Side-chain preferences of an antibody Fv against the transcriptional regulator MntR

A glutamate at the start of a helix marks the site on MntR, where loops from both antibody chains converge on its side chain. All structures and binding outcomes described here are computational predictions, not measurements.

Target sequence: MSDGPESQADRFSKARSERASALLEDYTELIADLTDEHGEARLVDIARAMGIAHPTAAKAVSRLKREGLATSRPYRGVFLTEAGEAMAEKARIRHALVFDLLLAIGVPKEAAELDAEGIEHHVSDETLTAFEAFLRKG

Starting Fv sequences: VH: QVQLVQSGAEVKKPGASVKVSCKASGYTFTKYIIHWVRQAPGQGLEWMGWIFPLIDDTNYAQKVQGRVTMTADTSTSTAYMDLRSLRSDDTAVYYCARNQNDIGLDVWGQGTTVTVSS VL: DIVMTQTPLSLSVTPGQPASISCKSSQSVPPNGPNRNLYWYLQKPGQPPQLLIYEISNRFSGVPDRFSGSGSGTDFTLKISRVEAEDVGIYYCMQRPGFQRTFGQGTKVEIK

Numbering runs sequentially along each chain and follows no antibody scheme. The glutamate, target E82, forms a hydrogen bond with heavy-chain N99 and a salt bridge with light-chain R101, while heavy-chain I33 and light-chain R96 lie against it. The target helix continues through A83, E85, A86, E89 and K90, and neighbouring target loops present G68, T71, R73 and T81. Each variant is built on the running best, initially the starting design, and compared with it.

(1) The edit D to Y at heavy-chain position 102 is predicted to make the binder far inferior to the running best. The aspartate rests against target T81, whereas the tyrosine variant cannot be placed reliably on the target. A large ring may be hard to accommodate in these surroundings, and the edit is dropped.

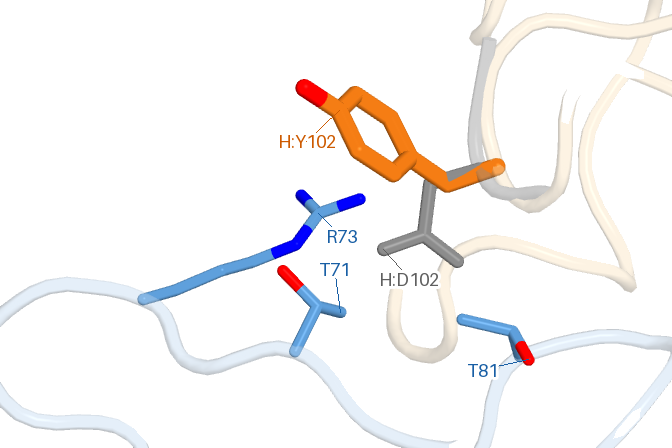
D to Y at heavy-chain position 102, with the old side chain in gray, the new one in orange, and target T71, R73 and T81 in blue. The close-ups each come from a single predicted structure, whose polar contacts are dashed; the text goes by what most predictions agree on, which may be fewer bonds.

(2) With D to L at heavy-chain position 102, the variant underperforms the running best by a wide predicted margin. The aspartate beside target T81 gives way to a nonpolar side chain of similar size, and again no dependable complex emerges. Ring size alone therefore seems not to explain this position's sensitivity in the starting design, which stays in place.

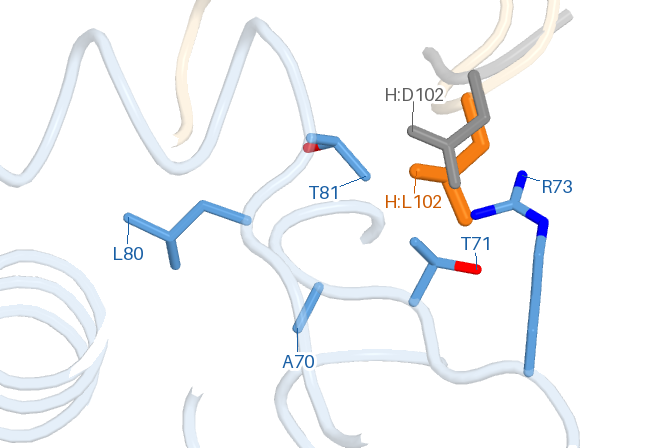
D to L at heavy-chain position 102, overlaid on the earlier pose near target T71, R73 and T81.

(3) For R to H at light-chain position 36, the prediction is essentially no effect on binding. Neither side chain keeps a lasting contact with the target, so the arginine's length and charge probably contribute little here. The edit is not carried forward.

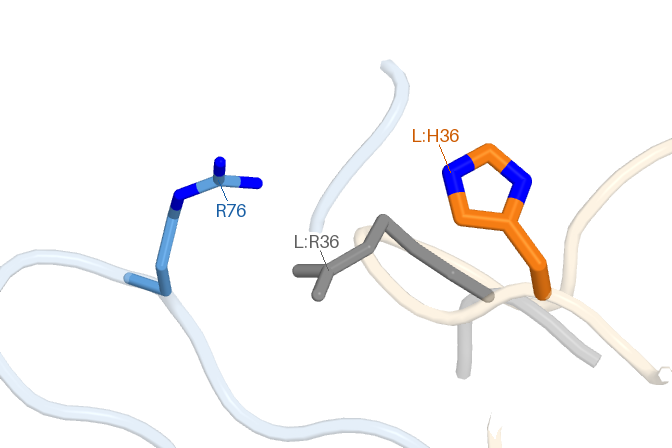
R to H at light-chain position 36, shown with target R76.

(4) For the variant combining I to K at heavy-chain position 33, G to Y at light-chain position 33 and R to Y at light-chain position 96, modelled binding deteriorates sharply. Beforehand, the isoleucine covers target E82 and A83, the glycine grazes target F79, and the arginine lies against target E82 while pairing with E85. The variant has no trustworthy bound arrangement. Losing the salt bridge or putting charge on a nonpolar contact could be costly, but the effects cannot be separated, and all are discarded.

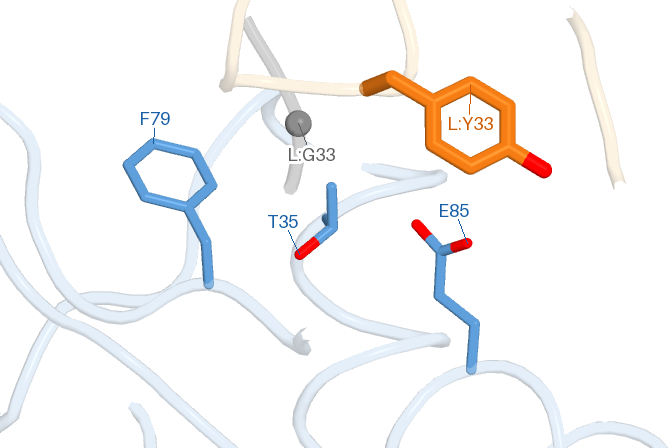
G to Y at light-chain position 33, overlaid on the earlier pose with target T35, F79 and E85.

(5) The expected effect of D to L at heavy-chain position 57 is to weaken the interaction. The aspartate lies against target K90, whereas the leucine meets target A86. Elsewhere, light-chain R96 stops packing against target E82, and heavy-chain D56 is no longer near the like charge of target D125. The new nonpolar contact apparently fails to repay the lost packing, and the aspartate stays.

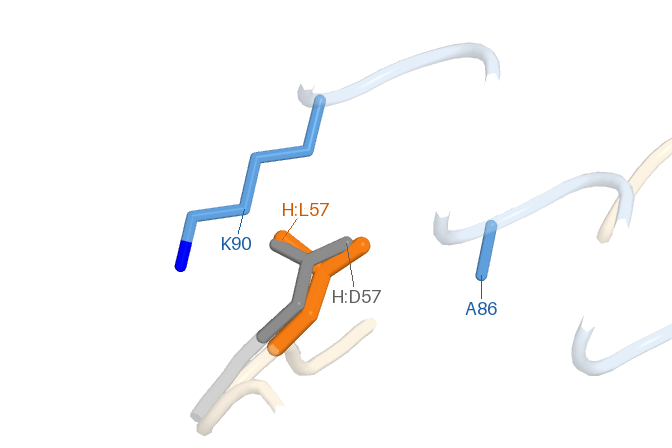
D to L at heavy-chain position 57, beside target A86 and K90.

(6) Computed against the running best, F to D at heavy-chain position 52 is strongly negative for binding. The phenylalanine covers target A83, and its replacement leaves no reliable model of the complex. An alanine methyl group suits an aromatic face but cannot compensate a carboxylate for shedding water, which plausibly explains the loss. The ring is retained.

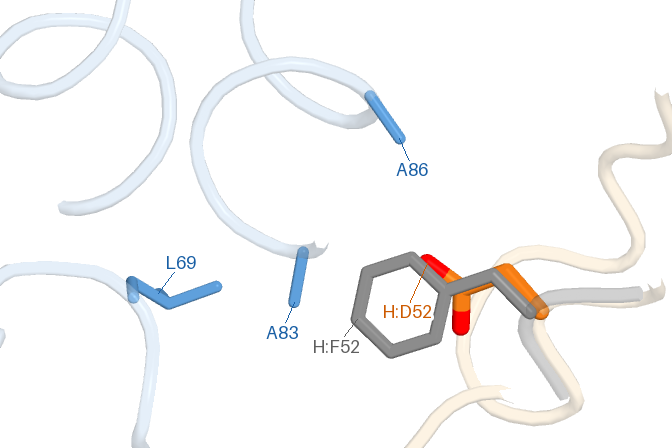
F to D at heavy-chain position 52, overlaid on the earlier pose near target L69, A83 and A86.

(7) In terms of predicted binding, Q to D at heavy-chain position 100 makes the binder superior to the running best. Neither residue holds a steady contact with the target, so direct contacts do not explain the gain. An effect on loop shape or overall charge is possible. This variant becomes the running best.

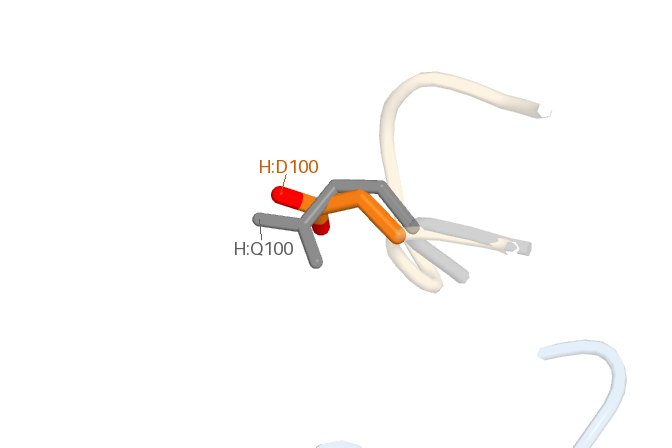
Q to D at heavy-chain position 100, with no target residue close enough to be drawn.

(8) With D to F at heavy-chain position 57, the variant is predicted to outperform the running best. Where the aspartate meets only target K90, the ring spreads over target A86, E89, K90 and I93. Glutamate and lysine have hydrocarbon stems, so even this charged helix face offers a nonpolar surface. Covering it appears to outweigh the loss of hydrogen bonds from heavy-chain H35 to target E82 and heavy-chain D102 to target T71, and of packing between heavy-chain I55 and target A86. The edit is carried forward.

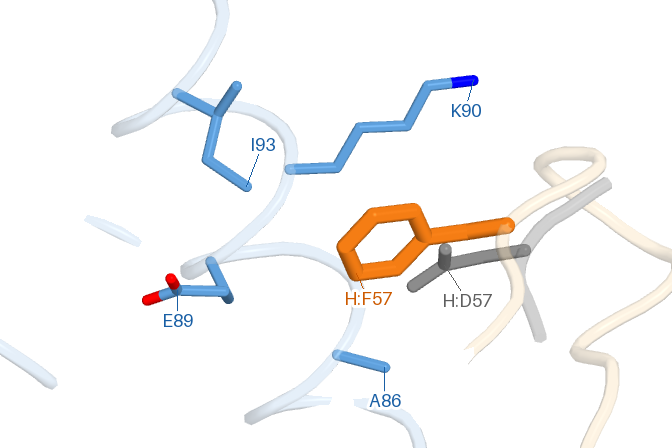
D to F at heavy-chain position 57, beside target A86, E89, K90 and I93.

(9) For K to H at position 31, I to H at position 33 and N to D at position 101, all heavy-chain edits, the prediction is greatly reduced binding. In the running best, the lysine forms a salt bridge with target E67, the isoleucine touches target E82, and the asparagine touches target T81. The variant's placement is uncertain. Removing a positive charge and adding a negative one may suit this acidic site poorly, though no single edit can be blamed. None is kept.

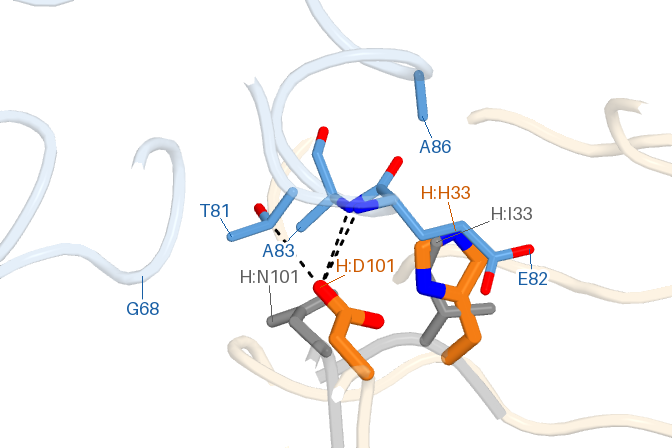
N to D at heavy-chain position 101 and I to H at heavy-chain position 33, with target G68, T81, E82 and A83.

(10) For the variant with F to E at heavy-chain position 57, computed binding deteriorates. The glutamate packs and forms a salt bridge with target K90 but gives up the ring's contacts with target A86, E89 and I93. Heavy-chain H35 regains its hydrogen bond to target E82, and heavy-chain I55 its contact with target A86. Broad coverage of the helix seems worth more than these gains together, and phenylalanine remains.

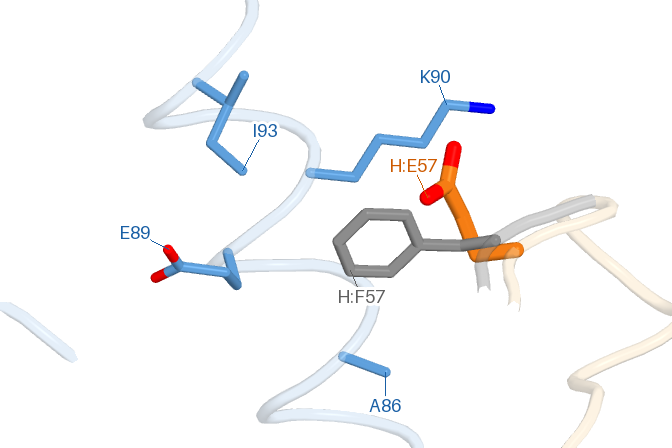
F to E at heavy-chain position 57, beside target A86, E89, K90 and I93.

(11) The expected effect of I to D at heavy-chain position 55, N to S at light-chain position 32 and F to Y at light-chain position 99 is a much weaker interaction. The aspartate preserves the packing and backbone hydrogen bond with target K90, but loses target M87 and approaches the like charge of target E25. The serine brushes target R76, where the asparagine has no lasting contact. The tyrosine trades target A86 for hydrogen bonds to target E89 and the E85 backbone. Heavy-chain H35 and N99 gain contacts with target E82, while light-chain P34 leaves target R73. Repulsion and lost packing may outweigh the new hydrogen bonds, and the set is dropped.

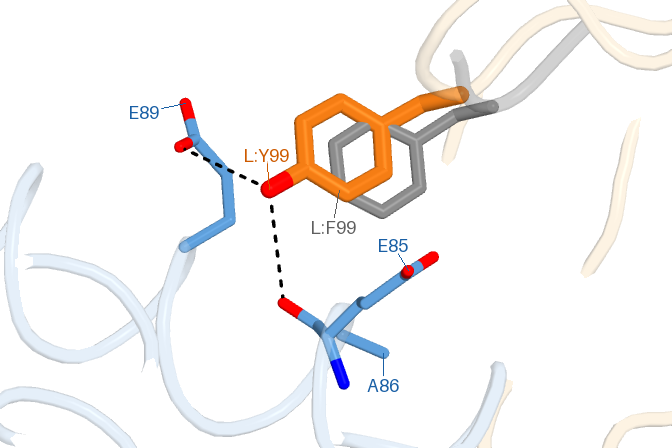
F to Y at light-chain position 99, beside target E85, A86 and E89.

(12) Computed together, D to L at heavy-chain position 102, N to F at light-chain position 35 and R to Q at light-chain position 36 are positive for binding. The leucine settles against target T71, which the aspartate only grazes. The phenylalanine covers target T71 and T81, where the asparagine makes no steady contact, and light-chain position 36 stays disengaged. Heavy-chain K31 exchanges its salt bridge with target E67 for a hydrogen bond to the target R66 backbone. The same leucine fares very poorly in variant 2, so its effect evidently depends on context, perhaps the new ring or the edits adopted since. All three edits are carried forward.

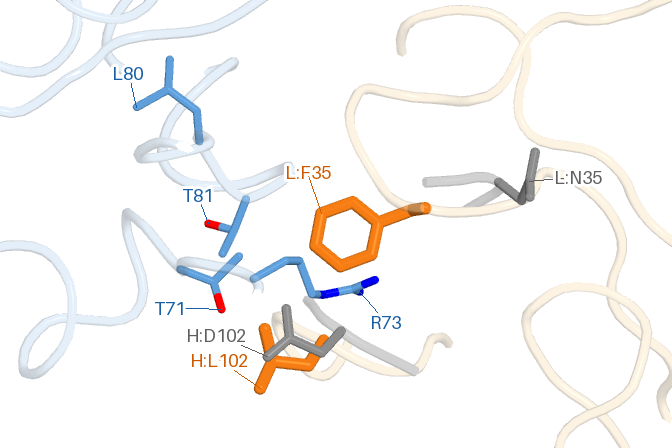
D to L at heavy-chain position 102 and N to F at light-chain position 35, with target T71, R73, L80 and T81.

(13) In terms of predicted binding, F to Y at heavy-chain position 57 leaves the binder on par with the running best. Tyrosine keeps target A86 and K90 but loses E89 and I93. A ring spanning the first pair may thus supply most of the benefit at this position. The running best keeps phenylalanine.

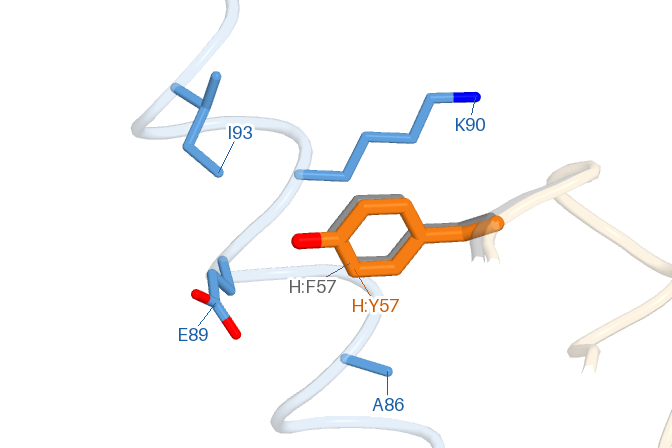
F to Y at heavy-chain position 57, beside target A86, E89, K90 and I93.

(14) With I to Y at heavy-chain position 55, N to Y at heavy-chain position 99 and F to W at light-chain position 35, the variant is predicted to fall far short of the running best. Beforehand, the isoleucine engages target M87 and K90, the asparagine hydrogen-bonds to target E82, and the phenylalanine covers target T71 and T81. Every edit enlarges a residue already in contact, so crowding is plausible, but no dependable structure is available to confirm it. None is adopted.

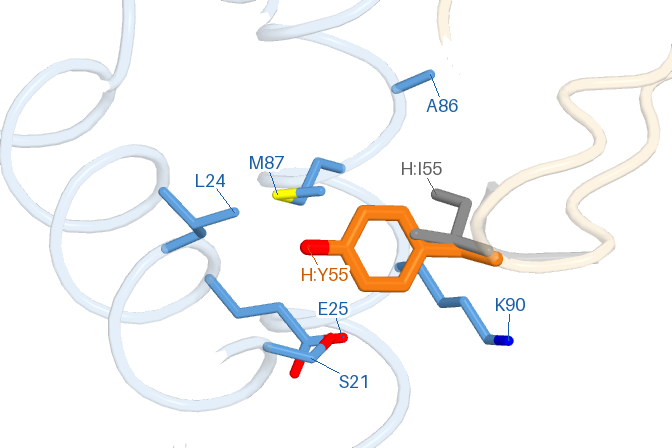
I to Y at heavy-chain position 55, overlaid on the earlier pose near target L24, E25, M87 and K90.

(15) For N to L at heavy-chain position 101, R to I at light-chain position 96 and F to L at light-chain position 99, the prediction is a large loss of binding. Heavy-chain L101 still meets target G68 and T81 but loses the hydrogen bond to the G68 backbone. Light-chain I96 forfeits the arginine's packing and salt bridge with target E82. Light-chain L99 keeps target E85 and E89 but no longer reaches E82 or A86. Any of these losses could contribute, and the running best stands.

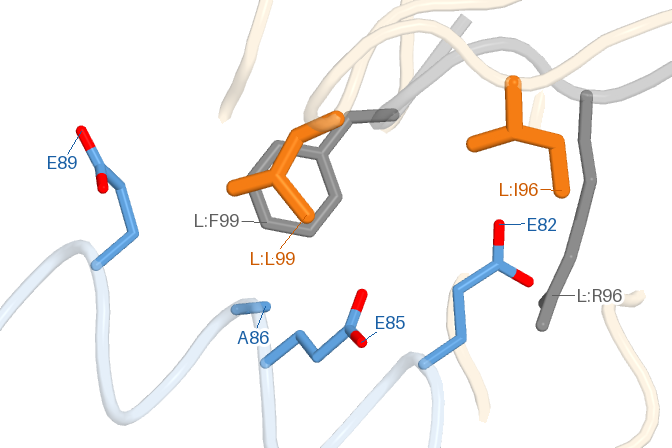
F to L at light-chain position 99 and R to I at light-chain position 96, with target E82, E85, A86 and E89.

(16) Computed against the running best, N to E at heavy-chain position 101 is negative for binding. Glutamate retains target T81 but loses both the packing and the backbone hydrogen bond at target G68, and heavy-chain L102 comes away from target T71. An amide can donate a hydrogen bond to a backbone carbonyl, whereas a carboxylate cannot, which probably favors asparagine. The edit is discarded.

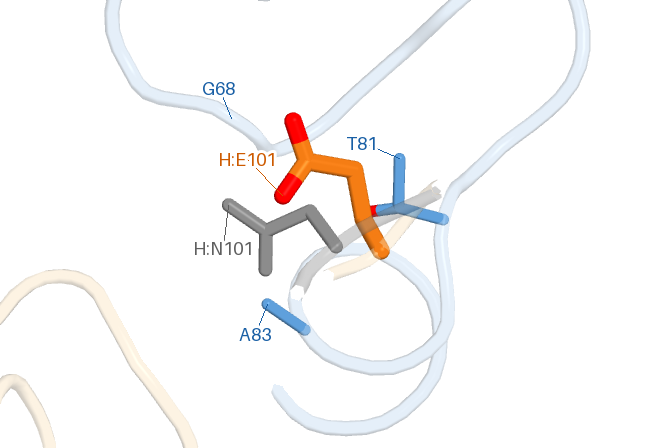
N to E at heavy-chain position 101, beside target G68, T81 and A83.

The best design overall is variant 12, predicted to bind far better than the start and with a confidently modelled interface. It differs from the start by heavy-chain F57, D100 and L102 and light-chain F35 and Q36.

Final Fv sequences: VH: QVQLVQSGAEVKKPGASVKVSCKASGYTFTKYIIHWVRQAPGQGLEWMGWIFPLIDFTNYAQKVQGRVTMTADTSTSTAYMDLRSLRSDDTAVYYCARNDNLIGLDVWGQGTTVTVSS VL: DIVMTQTPLSLSVTPGQPASISCKSSQSVPPNGPFQNLYWYLQKPGQPPQLLIYEISNRFSGVPDRFSGSGSGTDFTLKISRVEAEDVGIYYCMQRPGFQRTFGQGTKVEIK

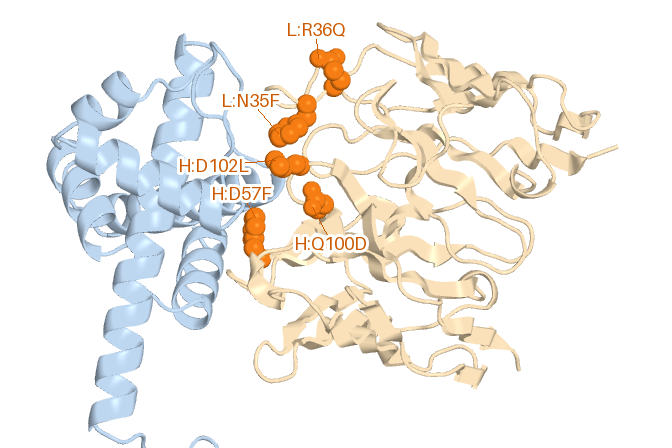
The final complex, with the target in pale blue, the binder in pale orange, and side chains that differ from the start as orange spheres.

The predictions favor a binder that meets target E82 with positive charges and hydrogen-bond donors, here light-chain R96 and R101 and heavy-chain N99, and covers the rest of that helix with nonpolar side chains. Single edits support an aromatic ring at heavy-chain position 57, across target A86 and K90, and phenylalanine over aspartate at heavy-chain position 52, against target A83. Heavy-chain I33, W50 and I55 and light-chain F99 complete this surface, although none is tested alone.

At the target loops, the predictions favor a neutral amide at heavy-chain position 101 for the target G68 backbone, and heavy-chain L102 with light-chain F35 over target T71 and T81, a pairing supported only as part of a set. Aspartate is preferred to glutamine at heavy-chain position 100 despite making no steady contact. The predictions argue against acidic residues at heavy-chain positions 52, 57 and 101, and against leucine or tyrosine at heavy-chain position 102 as a lone change to the starting design. More tentatively, they disfavor an acid near target E25, removing light-chain R96, and enlarging several engaged side chains at once.